Side-chain substitutions in a nanobody against a HIRAN domain-containing protein

The target was a HIRAN domain-containing protein from Micrococcales, possibly a single domain of it: MTTRTRVKGSAYAVSDAERARYGGREHLLIAEPDNEADPSAVAAYGKGHRVGYLSTARAASLAPLLAQLPGDAFRVTGSSTTSSTIVLWVDVPKVEPLRRFVRSSA

The starting binder was this nanobody: QVQLQESGGGLVQAGGSLRLSCAASGTISNIPFMGWYRQAPGKERELVAGIYINGEPDYADSVKSRFTISRDNAKNTVYLQMNSLKPEDTAVYYCAANLKGGRGPEYWGQGTQVTVSS

The predicted pose of the binder on its target:
């Protein structure tokens, strides 16, 4: 039970070349609770490189749950689509299933 | 600032093993990703292996199953165990670290030479 979610990269100067090289079929979502500018931020990583962030709205619902997991992190499947630019997507669990997962992992 | 110090490089025969170490020091509290990149002459620097703050690794396809990365968070140190080495693995190996607020590796070690003879 997942929602396909866009990874926002251009506001963070992530190029098409970086998305192609480091984006892929799996990504790690990492909450940044110690981020002074935005404690709800959720970054997406591929092959050790940050390829973008989730939108503020999506991150706000997920970040508190991710922060209860080891490393504030959750591995997700991903994909890309290409037209005039490369867009990265991640398959984010819906909030209710993720909350149950977090509780059972406690 | 963060300083990265590599050790463990050298000359080894094909089929042999080496273990690289990289210790991070300086003003740091959290490193979301730390790992190893390599660069052979005339080629671009490429990711070899890295490890996230939750202990999950990423490997280049060419080294998967032969190399193992691990991380000691208490020491801010990563280790790369390189087994079944091939001449193609010959390169300068750089330790690299991402810090909070950066999008990719912002700190680099000076590099350590790994040479694999046939």
């Amino acid at each position: 039970m997942t929602t396909r979610t866009r990874v926002k990269g251009s506001a963070y100067a992530v190029s098409d070349a970086e998305r192609a090289r480091y984006g892929g079929r799996e990504h790690l979502l990492i909450a940044e609770p110690d981020n002074e500018a935005d404690p709800s931020a959720v970054a997406a990583y591929g092959k050790g490189h940050r390829v973008g962030y989730l939108s503020t709205a999506r991150a706000a619902s997920l970040a508190p749950l991710l922060a209860q997991l080891p490393g504030d992190a959750f591995r997700v499947t991903g994909s890309s689509t290409t037209s005039s630019t490369i867009v990265l997507w991640v398959d984010v669990p819906k909030v209710e299933p993720l909350r149950r997962f977090v509780r059972s992992s406690a | 600032q963060v300083q990265l110090q590599e050790s463990g490089g050298g000359l080894v025969q094909a089929g042999g093993s080496l273990r690289l170490s990289c210790a991070a020091s300086g003003t740091i509290s959290n490193i979301p990703f730390m790992g190893w990149y390599r660069q052979a002459p005339g080629k671009e620097r490429e990711l070899v292996a890295g490890i996230y703050i939750n202990g999950e690794p990423d490997y280049a396809d060419s080294v998967k199953s032969r190399f193992t990365i691990s991380r000691d968070n208490a020491k801010n140190t990563v280790y790369l165990q390189m087994n079944s080495l091939k001449p193609e693995d010959t390169a300068v190996y750089y330790c690299a670290a991402n810090l909070k607020g950066g999008r990719g590796p912002e700190y680099w070690g000076q590099g350590t030479q790994v040479t694999v003879s046939s």

The site comprised the target's strand residues L28, I30, Y45, H49, R50, A73 and R75, loop residues including K47, G48, G71 and D72, and R21 on a helix. All three binding loops of the nanobody, CDR1, CDR2 and CDR3, reached it, as did part of the framework. Numbering runs sequentially along each chain, not by an antibody scheme, and residues belong to the binder unless assigned to the target.

None of these binders was made or assayed; all structures and binding effects are predictions. Each step altered the working design, the best one up to that point, and was compared with it.

With F33L+Y52I+D58Q+P105A, the binder ranked far below the starting design in predicted binding, and it could not be placed reliably on the target. F33 had rested on target G48, and Y52 had lain against target L28, Y45 and G48 while hydrogen bonding to the backbone of target K47 and G48. D58 had bonded to that K47 backbone too, and P105 had met target H49. All these substitutions bore on one short stretch of the target, so none could be blamed individually. The starting design was retained.

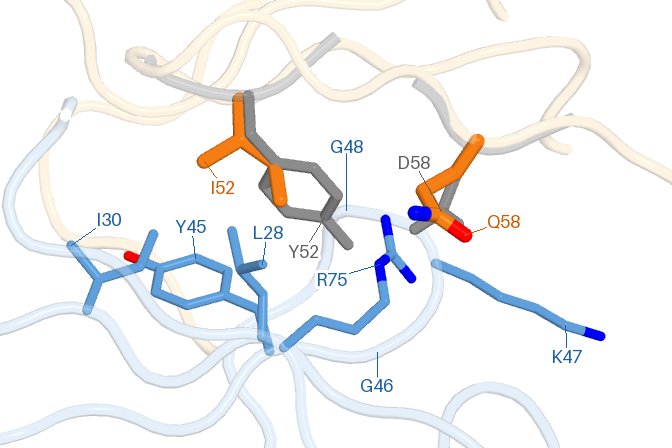
Y52I and D58Q laid onto the earlier pose near target Y45, K47, G48 and R75, with old side chains gray, new ones orange and target residues blue. Here and below, any dashes link polar atoms that lie close in one sampled model; a bond that most other predictions lack is treated as absent in the text.

Swapping in P32S gave a stronger predicted binder, which became the working design. Serine lay against target Y45 in CDR1, as proline had. The gains were elsewhere: F33 reached target K47, K100 formed a salt bridge with target D72, and the G101 backbone hydrogen bonded to target Y45. Removing the proline ring may have freed the loop and let the binder settle differently.

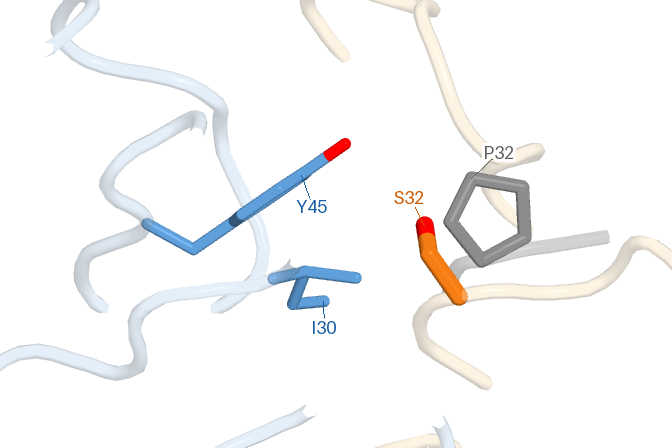
P32S beside target I30 and Y45.

The F33A+Y52F+N54V+G101F variant was predicted to bind far worse and was dropped, having no dependable binding mode. It removed the ring of F33 and the hydroxyl of Y52, and replaced N54, which had nestled against target L28 and A73. It also added bulk at G101, whose backbone had bonded to target Y45 and R50. Any of these could have done the damage.

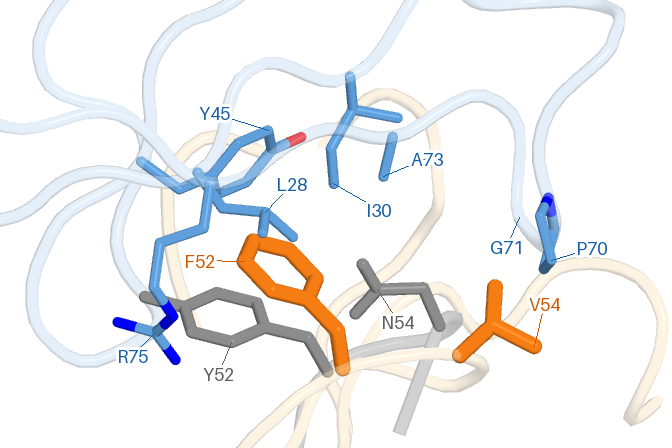
Y52F and N54V laid onto the earlier pose near target L28, Y45 and A73.

Set against the working design, S32I+D58N+G101P+G102N was far worse in predicted binding, with an uncertain placement. It enlarged the residue beside target Y45, neutralized the one beside target K47, and replaced both glycines of a CDR3 stretch near target R50. Proline at 101 could have distorted that stretch, but its effect was not isolated.

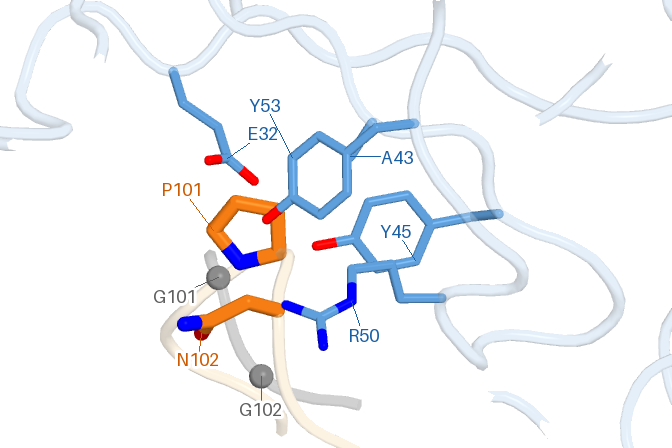
G101P and G102N laid onto the earlier pose near target Y45, R50 and Y53.

With F33W alone, the binder fell far below the working design in predicted binding, and its position on the target became doubtful. Phenylalanine had lain against target K47 and G48. Glycine leaves the backbone exposed for a flat ring to approach closely, and the larger indole may not have fitted the same space.

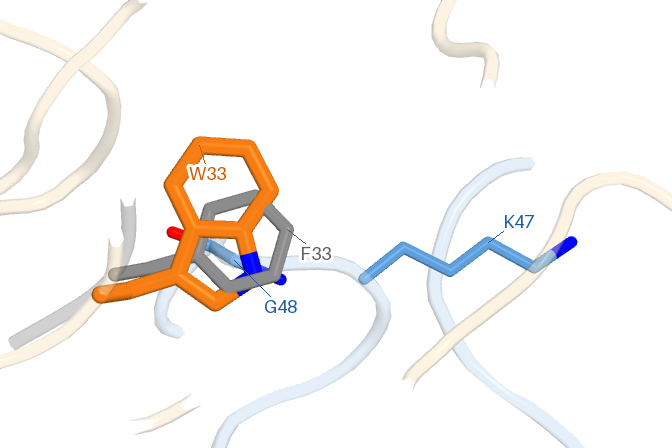
F33W beside target K47 and G48.

Swapping in F33T left a far weaker predicted binder, again without a trustworthy placement. Threonine is short, branched and polar, and probably could not cover target K47 and G48 as the ring had. With both a larger and a smaller residue disfavored, the position appeared to need the size and shape of phenylalanine.

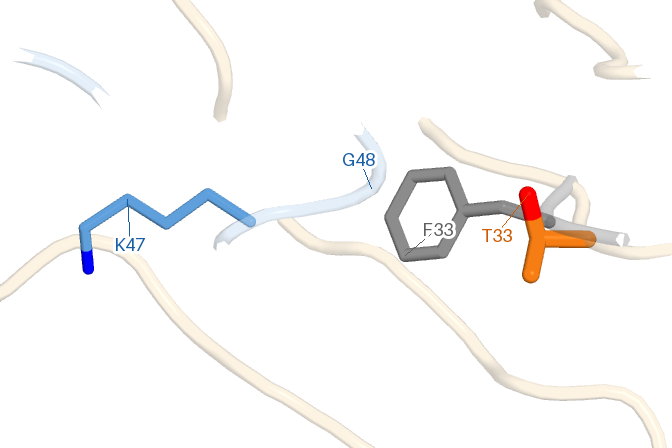
F33T laid onto the earlier pose beside target K47 and G48.

The G102P variant was predicted to bind better and was kept. Glycine had only grazed target Y45 and R50, whereas proline lay against target N35 and Y53 and made a backbone hydrogen bond to target R50. S32 gained a hydrogen bond to target Y45, and framework Y37 bonded to the target's K47 backbone and pressed against its H49. Meanwhile F33 lost target K47, G101 its bond to target Y45, and R103 its bond to target A13. Proline plausibly helped by adding contact surface and stiffening CDR3 in a suitable shape.

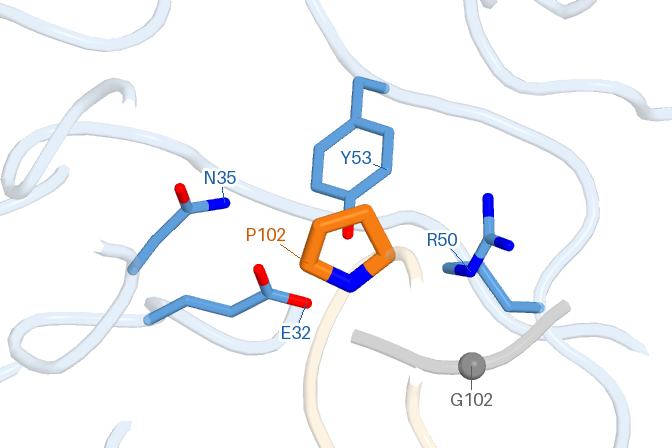
G102P near target N35, R50 and Y53, with the old binder laid onto the new pose.

Compared with this new working design, N54F was far worse in predicted binding and could not be positioned with confidence. Asparagine had fitted against target L28 and A73. Those neighbors are nonpolar, but a phenyl ring probably needed more room than they allowed.

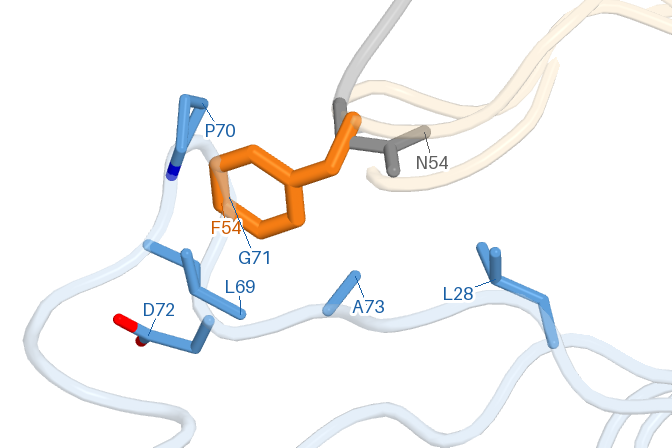
N54F laid onto the earlier pose near target L28, G71 and A73.

With N98Q, the binder ranked below the working design in predicted binding. Asparagine had hydrogen bonded to the backbone of target G48; glutamine lost that bond and leaned on target Y45 instead. L99 gained a backbone bond to target R50, while K100 lost its bond to the backbone of target A31. The extra methylene seems to have carried the amide past its partner.

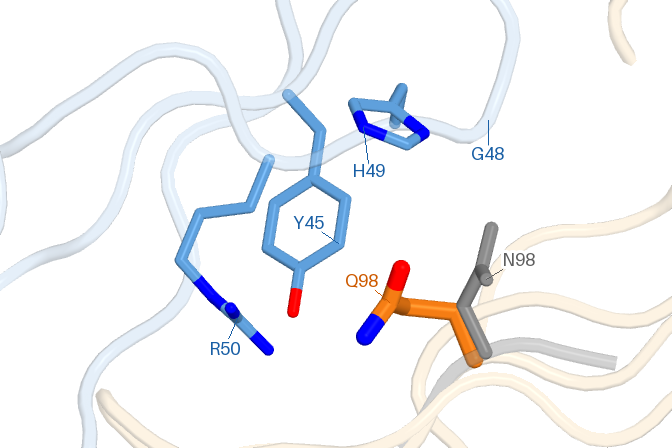
N98Q near target Y45, G48 and R50.

Swapping in S32A+P57T+K100R+R103K produced a stronger predicted binder, and all four substitutions were carried forward. A32 stayed against target Y45 without serine's hydrogen bond, and T57 kept proline's backbone bond to target R75. R100 preserved lysine's contact with target I30, its bond to the target's A31 backbone and its salt bridge with target D72, and also reached target E32. Neither residue at 103 held a lasting contact. Elsewhere, D58 formed a salt bridge with target R75, and Y52 lost its bond to target K47. Arginine's broad cationic group suited the acidic patch, but the credit belonged to the set as a whole.

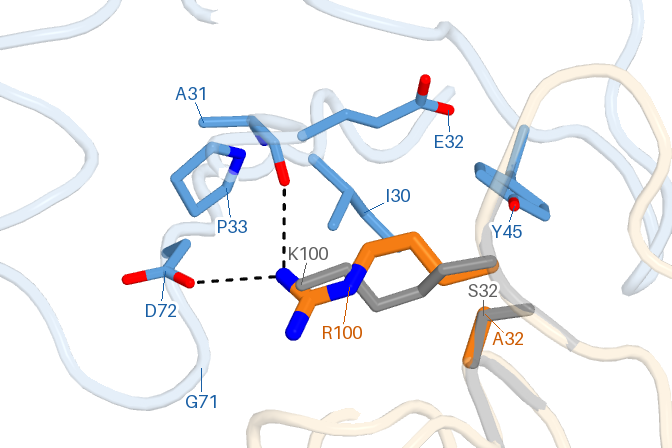
K100R and S32A near target I30, E32, Y45 and D72.

The Y52D variant was predicted to bind far worse and was discarded, with no reliable binding mode. Tyrosine had spanned target L28, Y45 and G48 and bonded to the G48 backbone. Aspartate probably lacked the reach, and it brought a charge to a largely nonpolar patch.

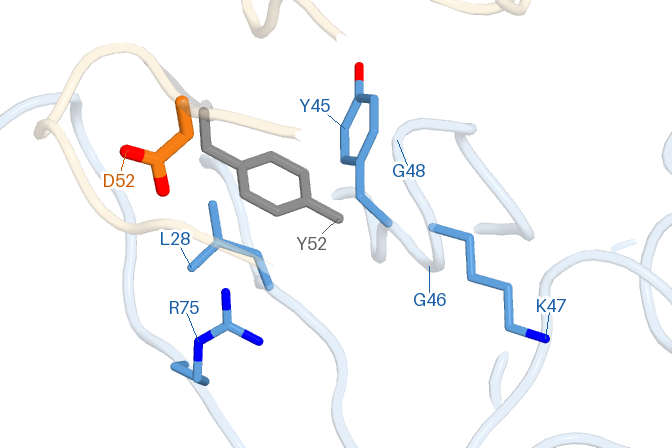
Y52D laid onto the earlier pose near target L28, Y45 and G48.

Against the same working design, Y52G was far worse in predicted binding, its placement likewise unresolved. Glycine removed the side chain without introducing a charge. Loss of the tyrosine's packing and hydrogen bonding could therefore account for both single substitutions here, although glycine may also have loosened CDR2.

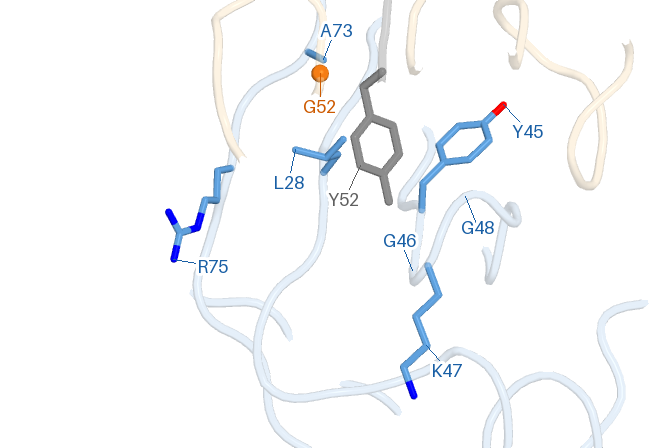
Y52G near target L28, Y45 and G48.

With D58H, the binder ranked alongside the working design in predicted binding, so aspartate stayed. Histidine gave up the salt bridge with target R75 and lay against target K47, to whose backbone Y52 bonded once more. Y37 lost its own bond to that backbone, T57 its bond to target R75, and P102 its contact with target N35. The salt bridge thus appeared replaceable, perhaps because E56 also paired with target R75.

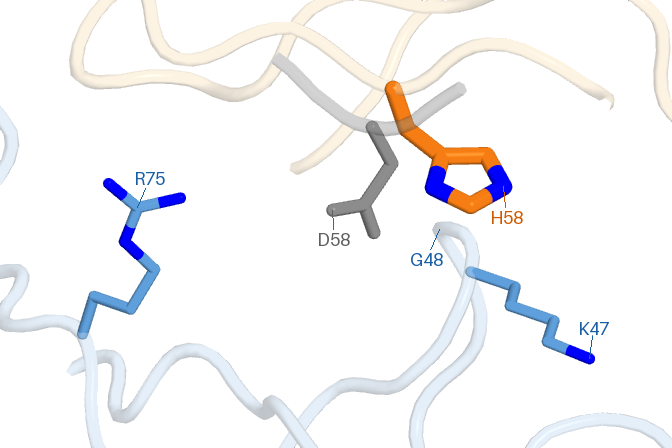
D58H near target K47, G48 and R75.

Swapping in I53M left a weaker predicted binder, and it was set aside. Both side chains lay against target I30 and G71, so the contacts did not explain the difference. The stiffer, branched isoleucine may have filled the spot more snugly.

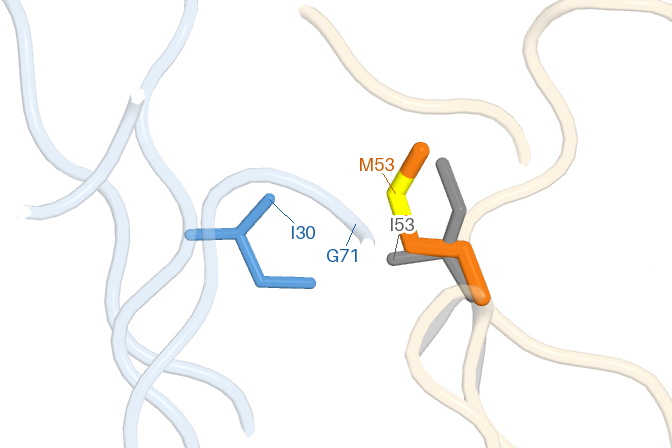
I53M beside target I30 and G71.

The L99F variant brought neither gain nor loss in predicted binding, and leucine was retained. Both residues merely brushed target Y45, although Y52 regained its bond to the target's K47 backbone. This side chain seemed too peripheral for a ring to matter.

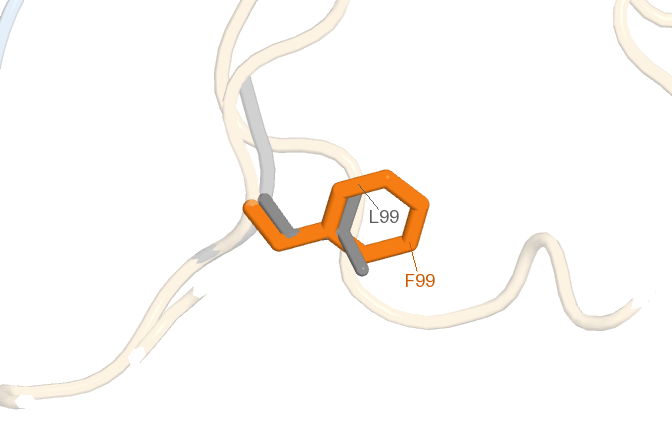
L99F, with no target residue near enough to be drawn.

Relative to the working design, I53T+R100Y+G101L+P102V was far worse in predicted binding, and no convincing placement emerged. It put a polar group beside target I30 and removed the charge that had paired with target D72. It also replaced G101 and P102, whose backbones had bonded to target E32 and R50, respectively. These effects could not be separated.

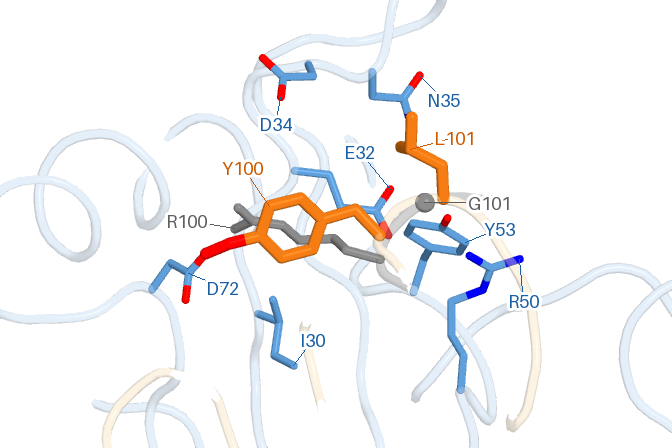
R100Y and G101L near target I30, E32, R50 and D72.

With A32R+F33M+Y52F+R100L, the binder ranked far below the working design in predicted binding and had no secure position on the target. The set placed a long cation beside target Y45, removed the ring over target G48, took the hydroxyl from Y52 and eliminated the partner of target D72. Each was a plausible cause.

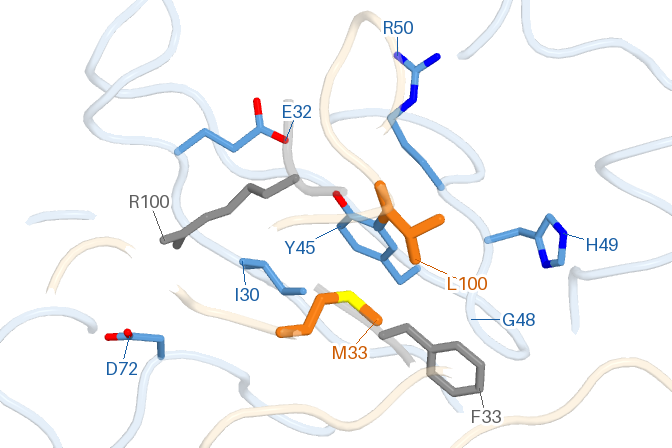
R100L and F33M near target I30, E32, G48 and D72.

The best design overall carried P32A+P57T+K100R+G102P+R103K relative to the start. It was predicted to bind far better than the starting nanobody, with a confidently modelled interface: QVQLQESGGGLVQAGGSLRLSCAASGTISNIAFMGWYRQAPGKERELVAGIYINGETDYADSVKSRFTISRDNAKNTVYLQMNSLKPEDTAVYYCAANLRGPKGPEYWGQGTQVTVSS

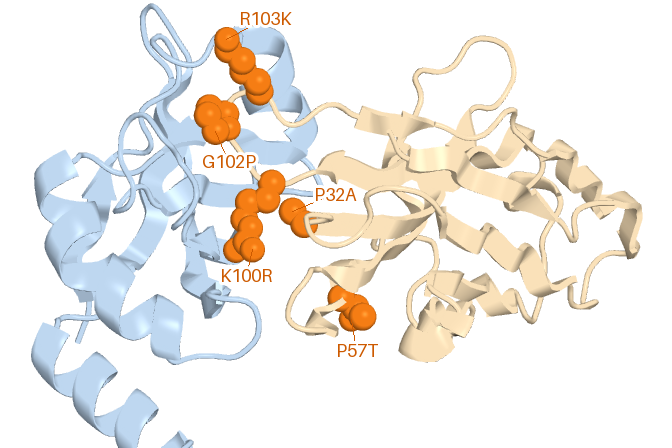
The whole final complex, with the target pale blue, the binder pale orange and side chains that differ from the start as orange spheres.

The predictions favored a binder that closely gripped the target's loop at K47 and G48 and the neighboring L28 and Y45. That called for phenylalanine at 33, tyrosine at 52 and the short amide of asparagine at 98. Beside them, branched I53 suited target I30 and G71, and compact N54 suited target L28 and A73. Serine or alanine at 32 accompanied improvements, and proline at 102 was preferred to glycine near target N35 and R50.

Around this center, the favored design matched charges: R100 with target D72, E56 and D58 with target R75, and framework E44 with target R21, while Y37 held target H49. These contacts were not tested singly, apart from that of D58, which tolerated histidine. Position 99 also allowed some latitude. The predictions argued against enlarging 33 or 54, shrinking 33 or 52, lengthening 98 and placing methionine at 53, and every combination that disturbed F33, Y52 or G101 fared far worse.